# Fitting an antibody to a plasmid stabilization protein

How do you cover a greasy surface that is studded with charges? This site set leucines, isoleucines and aromatic rings among acidic residues and an arginine, so a binder had to bury the former while accommodating the latter. The target was a plasmid stabilization protein from Betaproteobacteria, or possibly one domain of it.

Target sequence: MSLFDVQILPDAEAEIGAIYLWYFERNPQAAIAFRDEALSSMDDLAESAGKWREDDDGTRRRLLRHFPYTVFYEVDQRTVIVLAVAHNRRAPGYWRGR

Starting antibody Fv: VH: EVQLVESGGGLVQPGGSLRLSCATSGYISRFAWFHWMRQAPGKGLEWVAGIYVSTGSTSYADSVKGRFTISVDKSKNTLYLQMNSLRAEDTAVYYCARALGFEVLPEFLPFEVWGQGTLVTVSS VL: DIQMTQSPSSLSASVGDRVTITCRASQDISKFLNWYQQKPGKAPKLLIYYADVLQSGVPSRFSGSGSGTDYTLTISSLQPEDFATYYCQQTYSSPLTFGAGTKVEIK

Here is the predicted structure of the unmutated complex.
Amino acid sequence: MSLFDVQILPDAEAEIGAIYLWYFERNPQAAIAFRDEALSSMDDLAESAGKWREDDDGTRRRLLRHFPYTVFYEVDQRTVIVLAVAHNRRAPGYWRGR
Amino acid sequence: EVQLVESGGGLVQPGGSLRLSCATSGYISRFAWFHWMRQAPGKGLEWVAGIYVSTGSTSYADSVKGRFTISVDKSKNTLYLQMNSLRAEDTAVYYCARALGFEVLPEFLPFEVWGQGTLVTVSS
Amino acid sequence: DIQMTQSPSSLSASVGDRVTITCRASQDISKFLNWYQQKPGKAPKLLIYYADVLQSGVPSRFSGSGSGTDYTLTISSLQPEDFATYYCQQTYSSPLTFGAGTKVEIK
């Protein structure tokens, strides 16, 4: 039994899709590897989401190991909500204006 | 690596009902399509139904609409196919398969993981 | 619905032969076409996706090609373990549909 249910906002899903397509056009194997790591990292939050410190605004993050992207999420009771998936060079918090 | 195991197949009379299960070897990914396919003895593959785990969005082949229901129980990490009003032509080995990915780009998602199948026989 | 016409329905070949299987869609499917191998009593196994991308762990003697409505699976030098039934599948639109299969038998 997992500790959390994991959900994703539509805009975050769209971000993952766009990153996937960018890789797919260049190297389908890299796109598959990105997909697998990103989705596995989000699903892993079902067990691990409550263990890590929050940023100032209650947002938490998980860096991908092999890709320059970060999963941003929040925890509401027993639900993890994935807010954004962004390149490491992008300023955090941009999703609040959307 | 995730493994899928189907169960619940058996012999049933026409008009009867049967529920198939597809258990995952661990946490069922929220970010995946799961599909049921079937294969009548000596025949080809036919897609039956699909569900996206996160949203519960479903789709069905015309041959089973109104009779079959695909569902997922996230707490049990199990996919189901409820089959009602069974007919002789529903006799087949039923496979579940997973296509890991997004609801918005399903066309990019091949069926990478398959279960071993479970036999359903509809006969008087 | 998109119909997938696969040919031939069966063929006989010897080890070492080059084998070609074709699949024609009833409309343009923009390379959203996968190939599966199935041996008797076993589940299908993904070989190729997006018409021409080889799945991890699949031998390089398998290749795919095509666009639009016409697609081809090629086995460059048939091996004993390649005697099986092969299916194409379109994922362009629901309902997802398979070809009727091509049985590759030993000559």

Every structure and outcome here came from computational prediction, and nothing was measured in an assay. A script chose the swaps, and each step was compared with the baseline, the best design up to then. Residues marked VH or VL belong to the antibody, numbered sequentially along each chain; all others belong to the target.

## CDR-H1 and the VL edge

We begin with VH R30K and VL Y49M. VH Arg30 had a salt bridge to Asp5 and a backbone hydrogen bond to Asp43, while VL Tyr49 lay against Phe24 and Ile32. The pair was predicted to underperform the baseline badly. VH Lys30 kept only the salt bridge, VL Met49 kept only Ile32, and VH Phe102 lost Tyr20 and Arg35. Preserving charge and greasiness apparently could not make up for the lost packing.

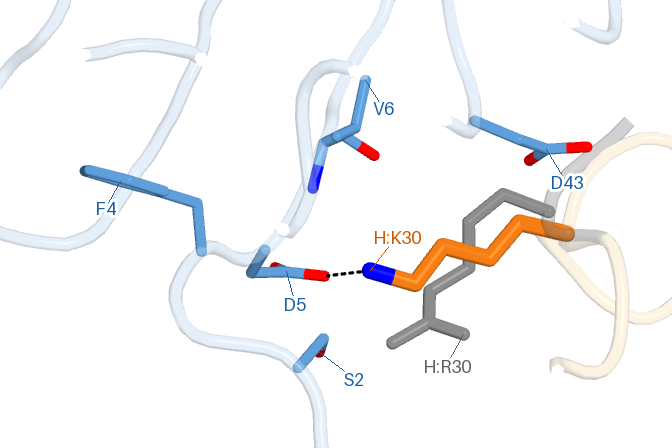
VH R30K near Asp5, Val6 and Asp43, with the old side chain gray, the new one orange and target residues blue. Only one of the repeated predictions is pictured each time, with dashes for its possible hydrogen bonds; some don't hold up in repeat predictions, and the text doesn't count them.

Step two combined VH P110Q, at a position with no stable contact, and VL V53I, where valine touched Pro28. Introduced into this binder, they were a predicted improvement and were carried forward. VH Gln110 hydrogen-bonded to Arg35, and VL Ile53 reached Phe24 as well as Pro28. Either a neutral partner for the arginine or an extra carbon against the ring could have helped.

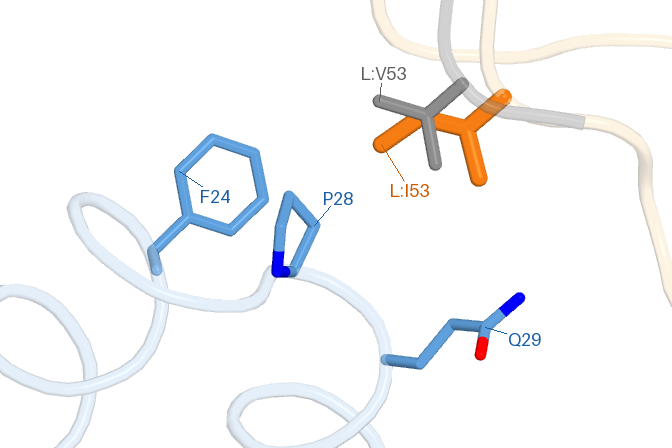
VL V53I beside Phe24, Pro28 and Gln29.

Next came VH S54D, E103Y and F108W. VH Ser54 grazed Ile8, VH Glu103 bonded through its backbone to Glu13 despite their like charges, and VH Phe108 covered Tyr20, Leu21 and Phe24. Predicted affinity went sharply down. The complex could not be modelled reliably, so crowding by tryptophan, or a charge beside Ile8, remained guesses.

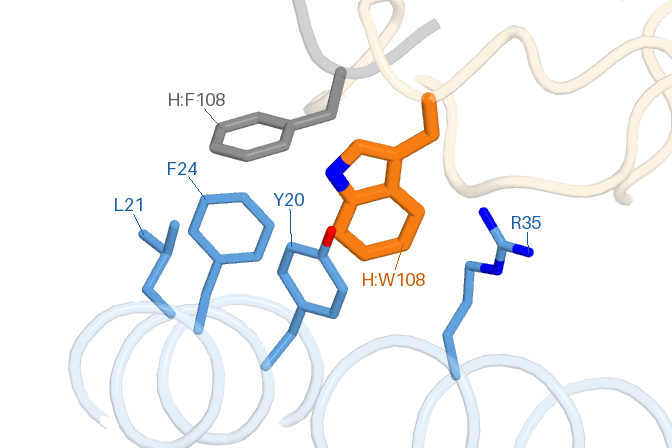
VH F108W with Tyr20, Leu21, Phe24 and Arg35.

Step four was VH F31L with VH Q110R. VH Phe31 sat among Val6, Ile8, Leu39, Met42 and Asp43, and VH Gln110 had its bond to Arg35. The computed verdict was strongly detrimental. The leucine kept all its predecessor's neighbours except Val6. The new arginine gained a salt bridge to Asp36 but sat close to Arg35, making repulsion a plausible culprit.

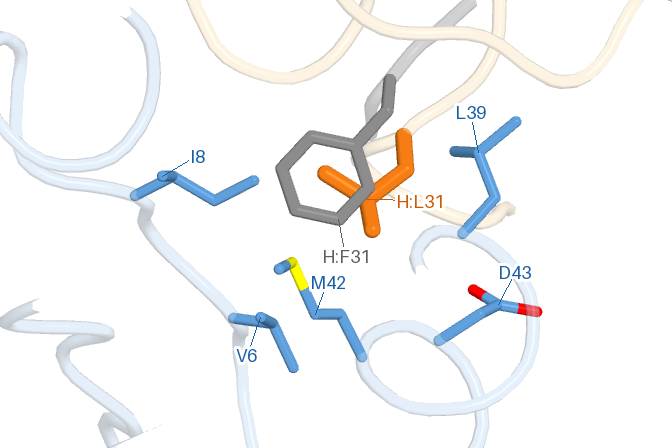
VH F31L among Val6, Ile8, Leu39, Met42 and Asp43.

Then came VH E107K and VL P95L, both at positions without a lasting target contact. With these swaps the modelled complex was tighter, and both joined the baseline. Neither new side chain engaged the target, so contacts did not explain the gain. Overall charge or loop shape may have mattered.

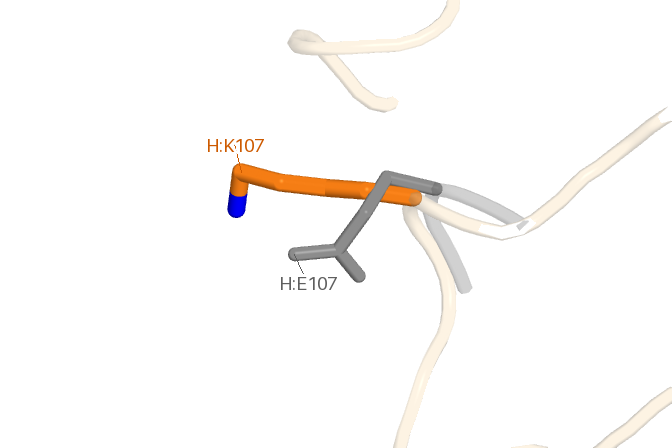
VH E107K, with no target residue close enough to be drawn.

## The VH loops along the helices

Step six paired VH Y27A with VH F102Y. VH Tyr27 rested against Ser2, Asp43 and Ala46, and VH Phe102 against Ile16, Tyr20, Arg35 and Leu39. In the prediction, this set fell short of the baseline. VH Tyr102 kept the same partners, but VH Ala27 held none, and VH Phe31 lost Val6. Removing the ring from VH 27 seemed the likelier cost.

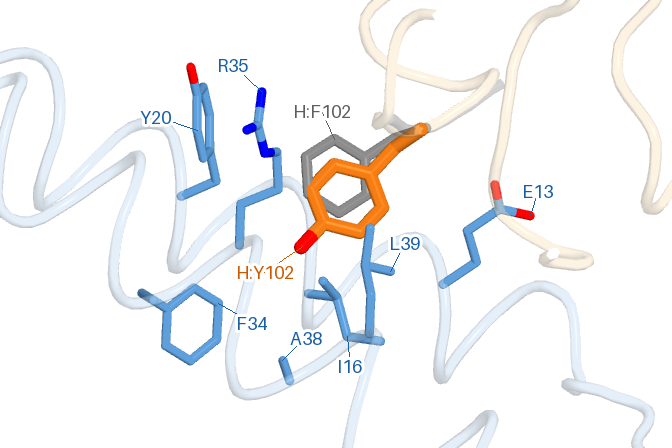
VH F102Y near Ile16, Tyr20, Arg35 and Leu39.

Step seven brought VH G101K and L105F. The glycine only brushed Leu39, while the leucine lay over Gly17, Tyr20 and Leu21. Together they were a major setback for predicted binding. No trustworthy arrangement of the complex emerged. Both swaps added bulk, perhaps where the loop ran too close to the helices to accept it.

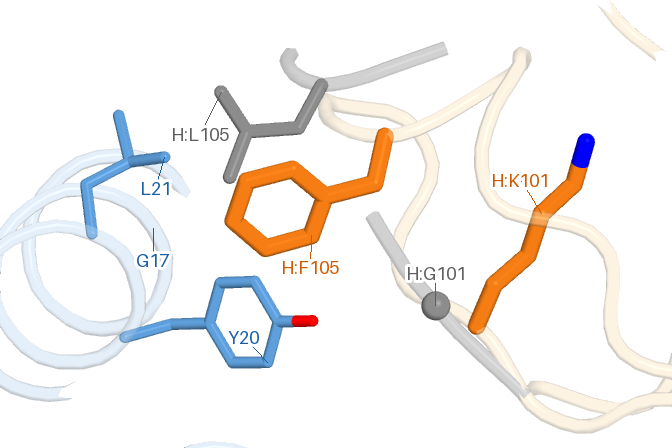
VH L105F and G101K, with Gly17, Tyr20 and Leu21.

Step eight combined VH Y27V, VH E103W and VL Y49I. The old residues had touched, respectively, Ser2, Asp43 and Ala46; Glu13; and Ile32. Predicted affinity dropped. VH Trp103 kept the backbone bond to Glu13 without the like charge, but VH Val27 lost its hold and VL Ile49 hardly reached Ile32. Both short replacements probably lacked a ring's reach.

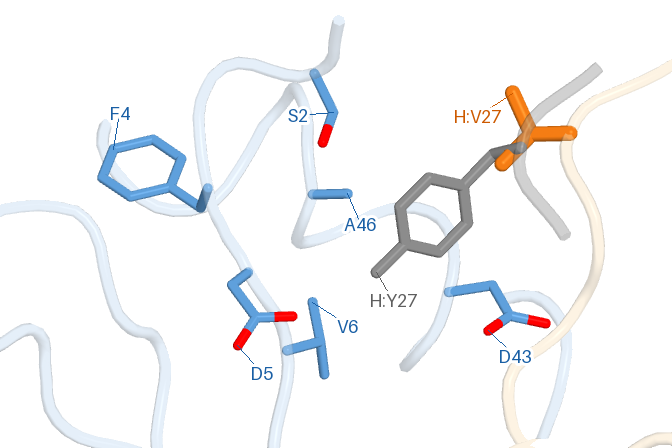
VH Y27V near Ser2, Asp43 and Ala46.

Step nine made VH S29F, R30K and F102W. VH Ser29 hydrogen-bonded to Asp43, VH Arg30 held Asp5 and Asp43, and VH Phe102 lay among Ile16, Tyr20, Arg35 and Leu39. The calculation judged the set detrimental. VH Phe29 merely leaned on Asp43, VH Lys30 traded its bonds for one to the Val6 backbone, and VH Trp102 lost Tyr20 and Arg35. Any of these losses could have contributed.

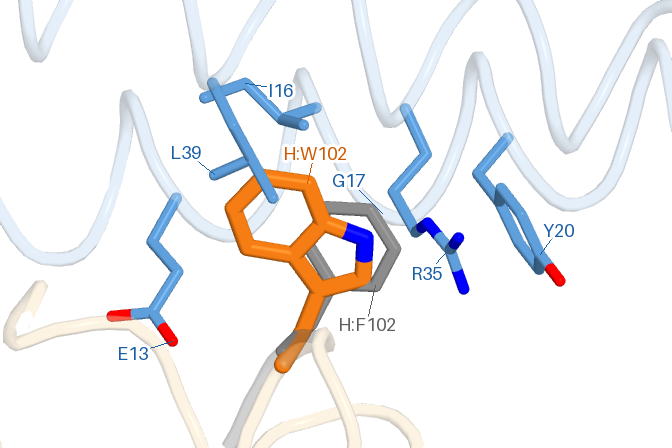
VH F102W near Ile16, Tyr20, Arg35 and Leu39.

Step ten tried VH S29Y and F31Q, replacing the serine bonded to Asp43 and the ring nestled between Val6, Ile8, Leu39, Met42 and Asp43. The complex was expected to be weaker. VH Tyr29 touched Leu39 and Asp43 without the hydrogen bond, and VH Gln31 retained only Ile8 and Leu39. A polar amide was probably a poor filling for this oily hollow.

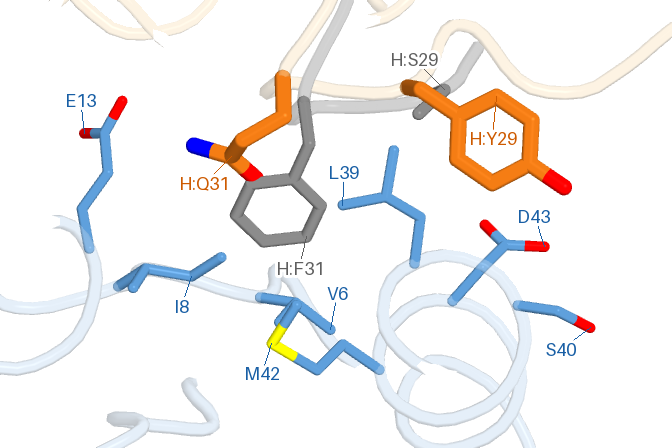
VH F31Q and S29Y, with Val6, Ile8, Leu39, Met42 and Asp43.

## The patch at Tyr20, Leu21 and Phe24

In step eleven, VH S29T altered the partner of Asp43, and VH F108V the ring covering Tyr20, Leu21 and Phe24. The variant was predicted to trail the baseline by a wide margin. The antibody settled differently: VH Val108 moved to Phe24, Ile32 and Arg35, VH Thr29 scarcely met Asp43, and VH Tyr27 lost its partners. The missing ring may have helped set the binding orientation.

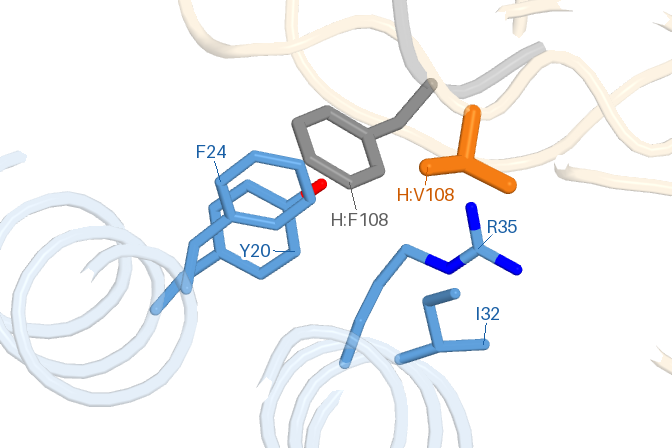
VH F108V with Tyr20, Phe24, Ile32 and Arg35, the old binder laid onto the new pose.

Step twelve made VH F31Y, L100V and F108L. VH Phe31 filled the hollow around Ile8 and Met42, VH Leu100 touched Arg35, and VH Phe108 covered its patch. For computed binding, this was a severe setback. The antibody shifted, leaving VH Tyr31 with Ile8 and Leu39, VH Val100 with Leu39, and VH Leu108 with Ile32 alone. Hydrophobicity without the same shape seemed insufficient.

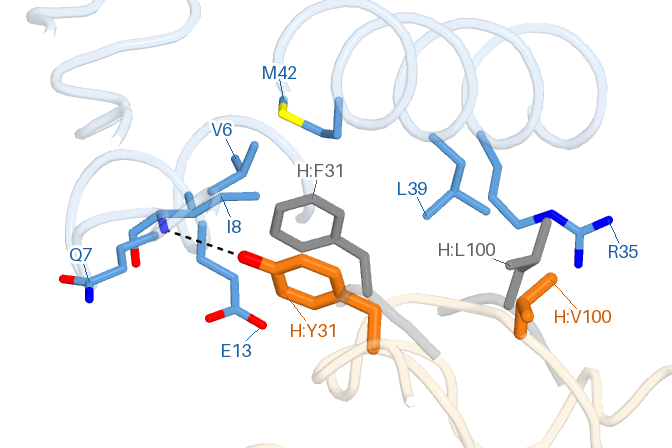
VH F31Y and L100V, with Ile8, Arg35, Leu39 and Met42.

Step thirteen joined VH G101S, at the glycine skimming Leu39, with VH F108R, at the ring over Tyr20, Leu21 and Phe24. Predicted affinity fell steeply. VH Ser101 made no lasting contact, and VH Arg108 kept Leu21 and Phe24 but lost Tyr20. The binder was displaced, breaking CDR-H1 bonds to Asp5 and Asp43. A charged, flexible chain probably suited this patch poorly.

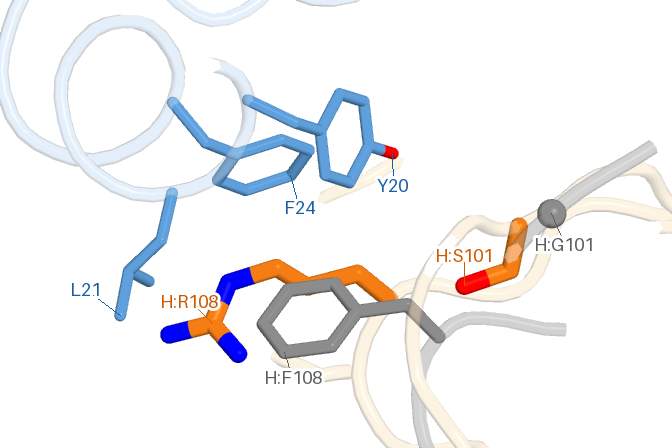
VH F108R and G101S, with Tyr20, Leu21 and Phe24.

Step fourteen combined VH Y52F, L100R and F108L. The originals, in that order, grazed Glu13, touched Arg35, and spanned Tyr20, Leu21 and Phe24. The modelled verdict was unfavorable. VH Phe52 had no stable partner, and VH Arg100 gained a salt bridge to Asp43. The binder moved again, with VH Leu108 on Ile32 and VH Arg30 parted from Asp5. The new bridge apparently could not repay those losses.

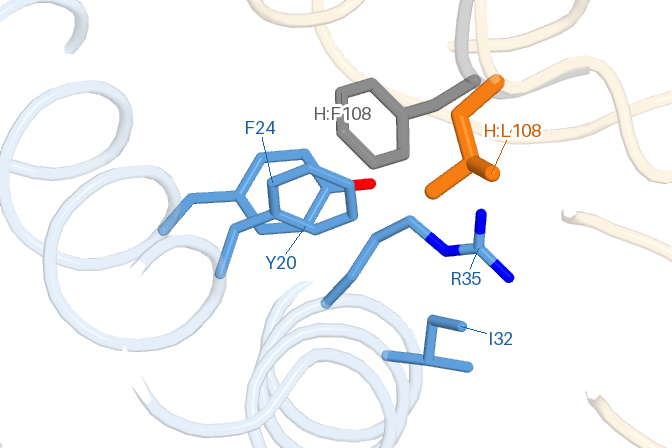
VH F108L with Tyr20, Phe24, Ile32 and Arg35, the old binder laid onto the new pose.

## Around Arg35, Ile8 and Glu13

Step fifteen introduced VH S54Y and Q110K. In this baseline the serine just reached Ile8, and the glutamine only brushed Ile32 and Arg35. The predicted complex was much weaker. VH Tyr54 gained Gln7 and Ile8, including a hydrogen bond to the latter's backbone, but VH Lys110 sat near Arg35. As with arginine at that position, repulsion was a reasonable suspect.

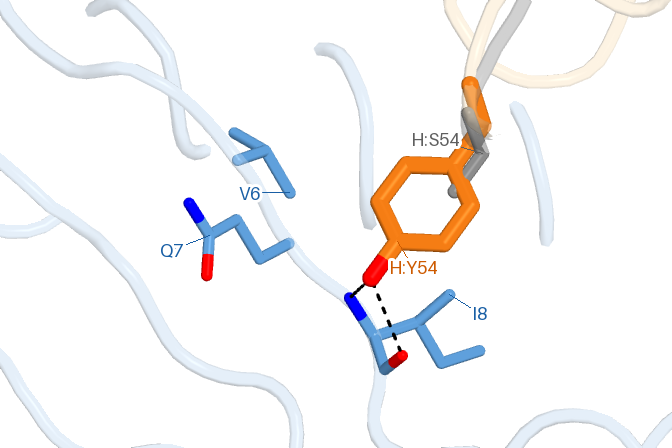
VH S54Y beside Val6, Gln7 and Ile8.

Step sixteen paired VH L100H with VL I53L, whose old side chains touched Arg35 and the Phe24–Pro28 pair, respectively. The set was predicted to underperform the baseline. Both replacements kept those partners, and VH His100 added Leu39, so the contacts offered no clear explanation.

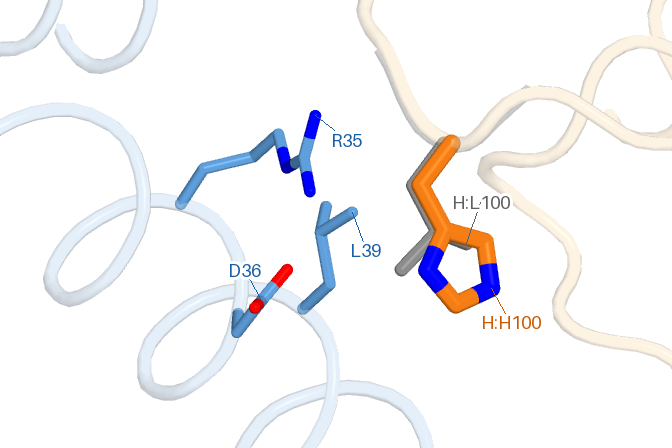
VH L100H near Arg35, Asp36 and Leu39.

Step seventeen made VH E103Y, VH E112Y and VL Y50V. VH Glu103 had its backbone bond to Glu13, VH Glu112 a salt bridge to Arg35, and VL Tyr50 a contact with Phe24. In the model, these swaps set binding back greatly. VH Tyr103 and VL Val50 kept their partners, but VH Tyr112 had none. Losing the countercharge to Arg35 was the most obvious candidate.

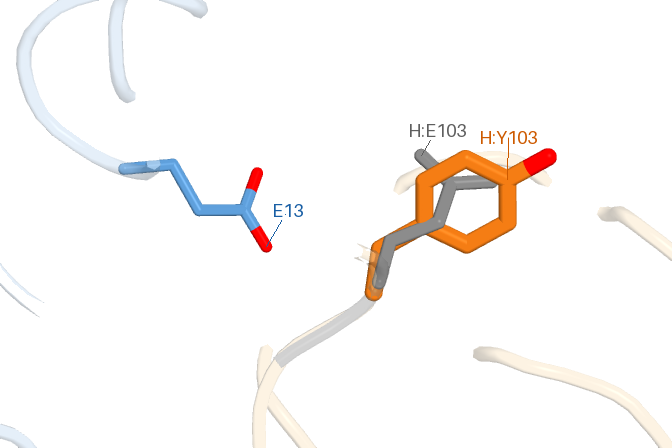
VH E103Y beside Glu13.

Step eighteen combined VH F31L, VH T55S and VL Y49F. VH Phe31 touched Val6, Ile8, Leu39, Met42 and Asp43; VH Thr55 had no regular partner; and VL Tyr49 met Ile32. Predicted affinity went up, and all three swaps were kept. VH Leu31 contacted Ile8, Glu13, Leu39 and Met42, VH Ser55 stayed uninvolved, and VL Phe49 retained Ile32. VH Tyr27 and VH Arg30 gained contacts with Val6, perhaps because leucine let the loop settle against the strand. No single swap could take the credit, but this result cast further suspicion on VH Q110R in step four.

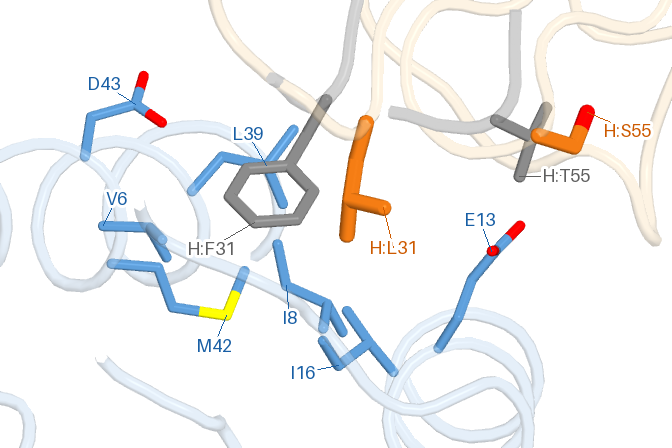
VH F31L and T55S, with Val6, Ile8, Glu13, Leu39 and Met42.

## What this target wants

That design was the best overall, with a confidently modelled interface and far better predicted binding than the start. It carried VH F31L, T55S, E107K and P110Q, plus VL Y49F, V53I and P95L.

Final sequences: VH: EVQLVESGGGLVQPGGSLRLSCATSGYISRLAWFHWMRQAPGKGLEWVAGIYVSSGSTSYADSVKGRFTISVDKSKNTLYLQMNSLRAEDTAVYYCARALGFEVLPKFLQFEVWGQGTLVTVSS VL: DIQMTQSPSSLSASVGDRVTITCRASQDISKFLNWYQQKPGKAPKLLIFYADILQSGVPSRFSGSGSGTDYTLTISSLQPEDFATYYCQQTYSSLLTFGAGTKVEIK

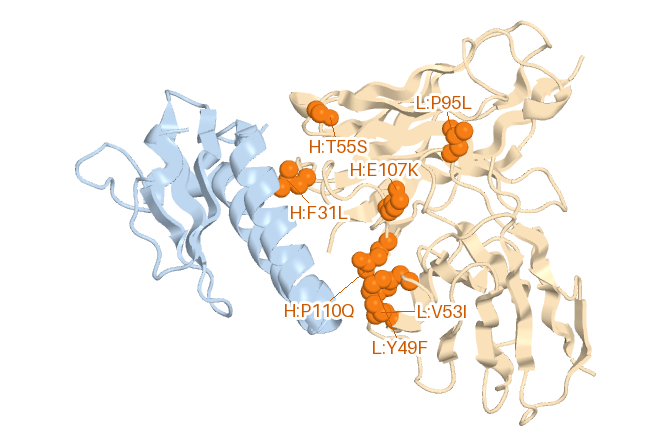
The final complex, with the target pale blue, the binder pale orange and the side chains changed from the start as orange spheres.

Since swaps always came in groups, each preference is an inference. Along the helices, the predictions favored phenylalanine at VH 102 and VH 108, leucine at VH 100 and VH 105, and glycine at VH 101. On the VL side, they favored rings at 49 and 50 and isoleucine at 53, covering Ile32, Phe24 and Pro28.

In CDR-H1, they favored tyrosine at VH 27 for reach, serine at VH 29 for Asp43, arginine at VH 30 for Asp5, and nonpolar leucine or phenylalanine at VH 31. Arg35 appeared best served by glutamate at VH 112 and neutral glutamine at VH 110.

The changes to avoid, by these predictions, were a positive charge at VH 110, a small side chain at VH 27, a polar one at VH 31, and any of the tested replacements for VH Phe108, each of which came with a displaced or uncertain complex.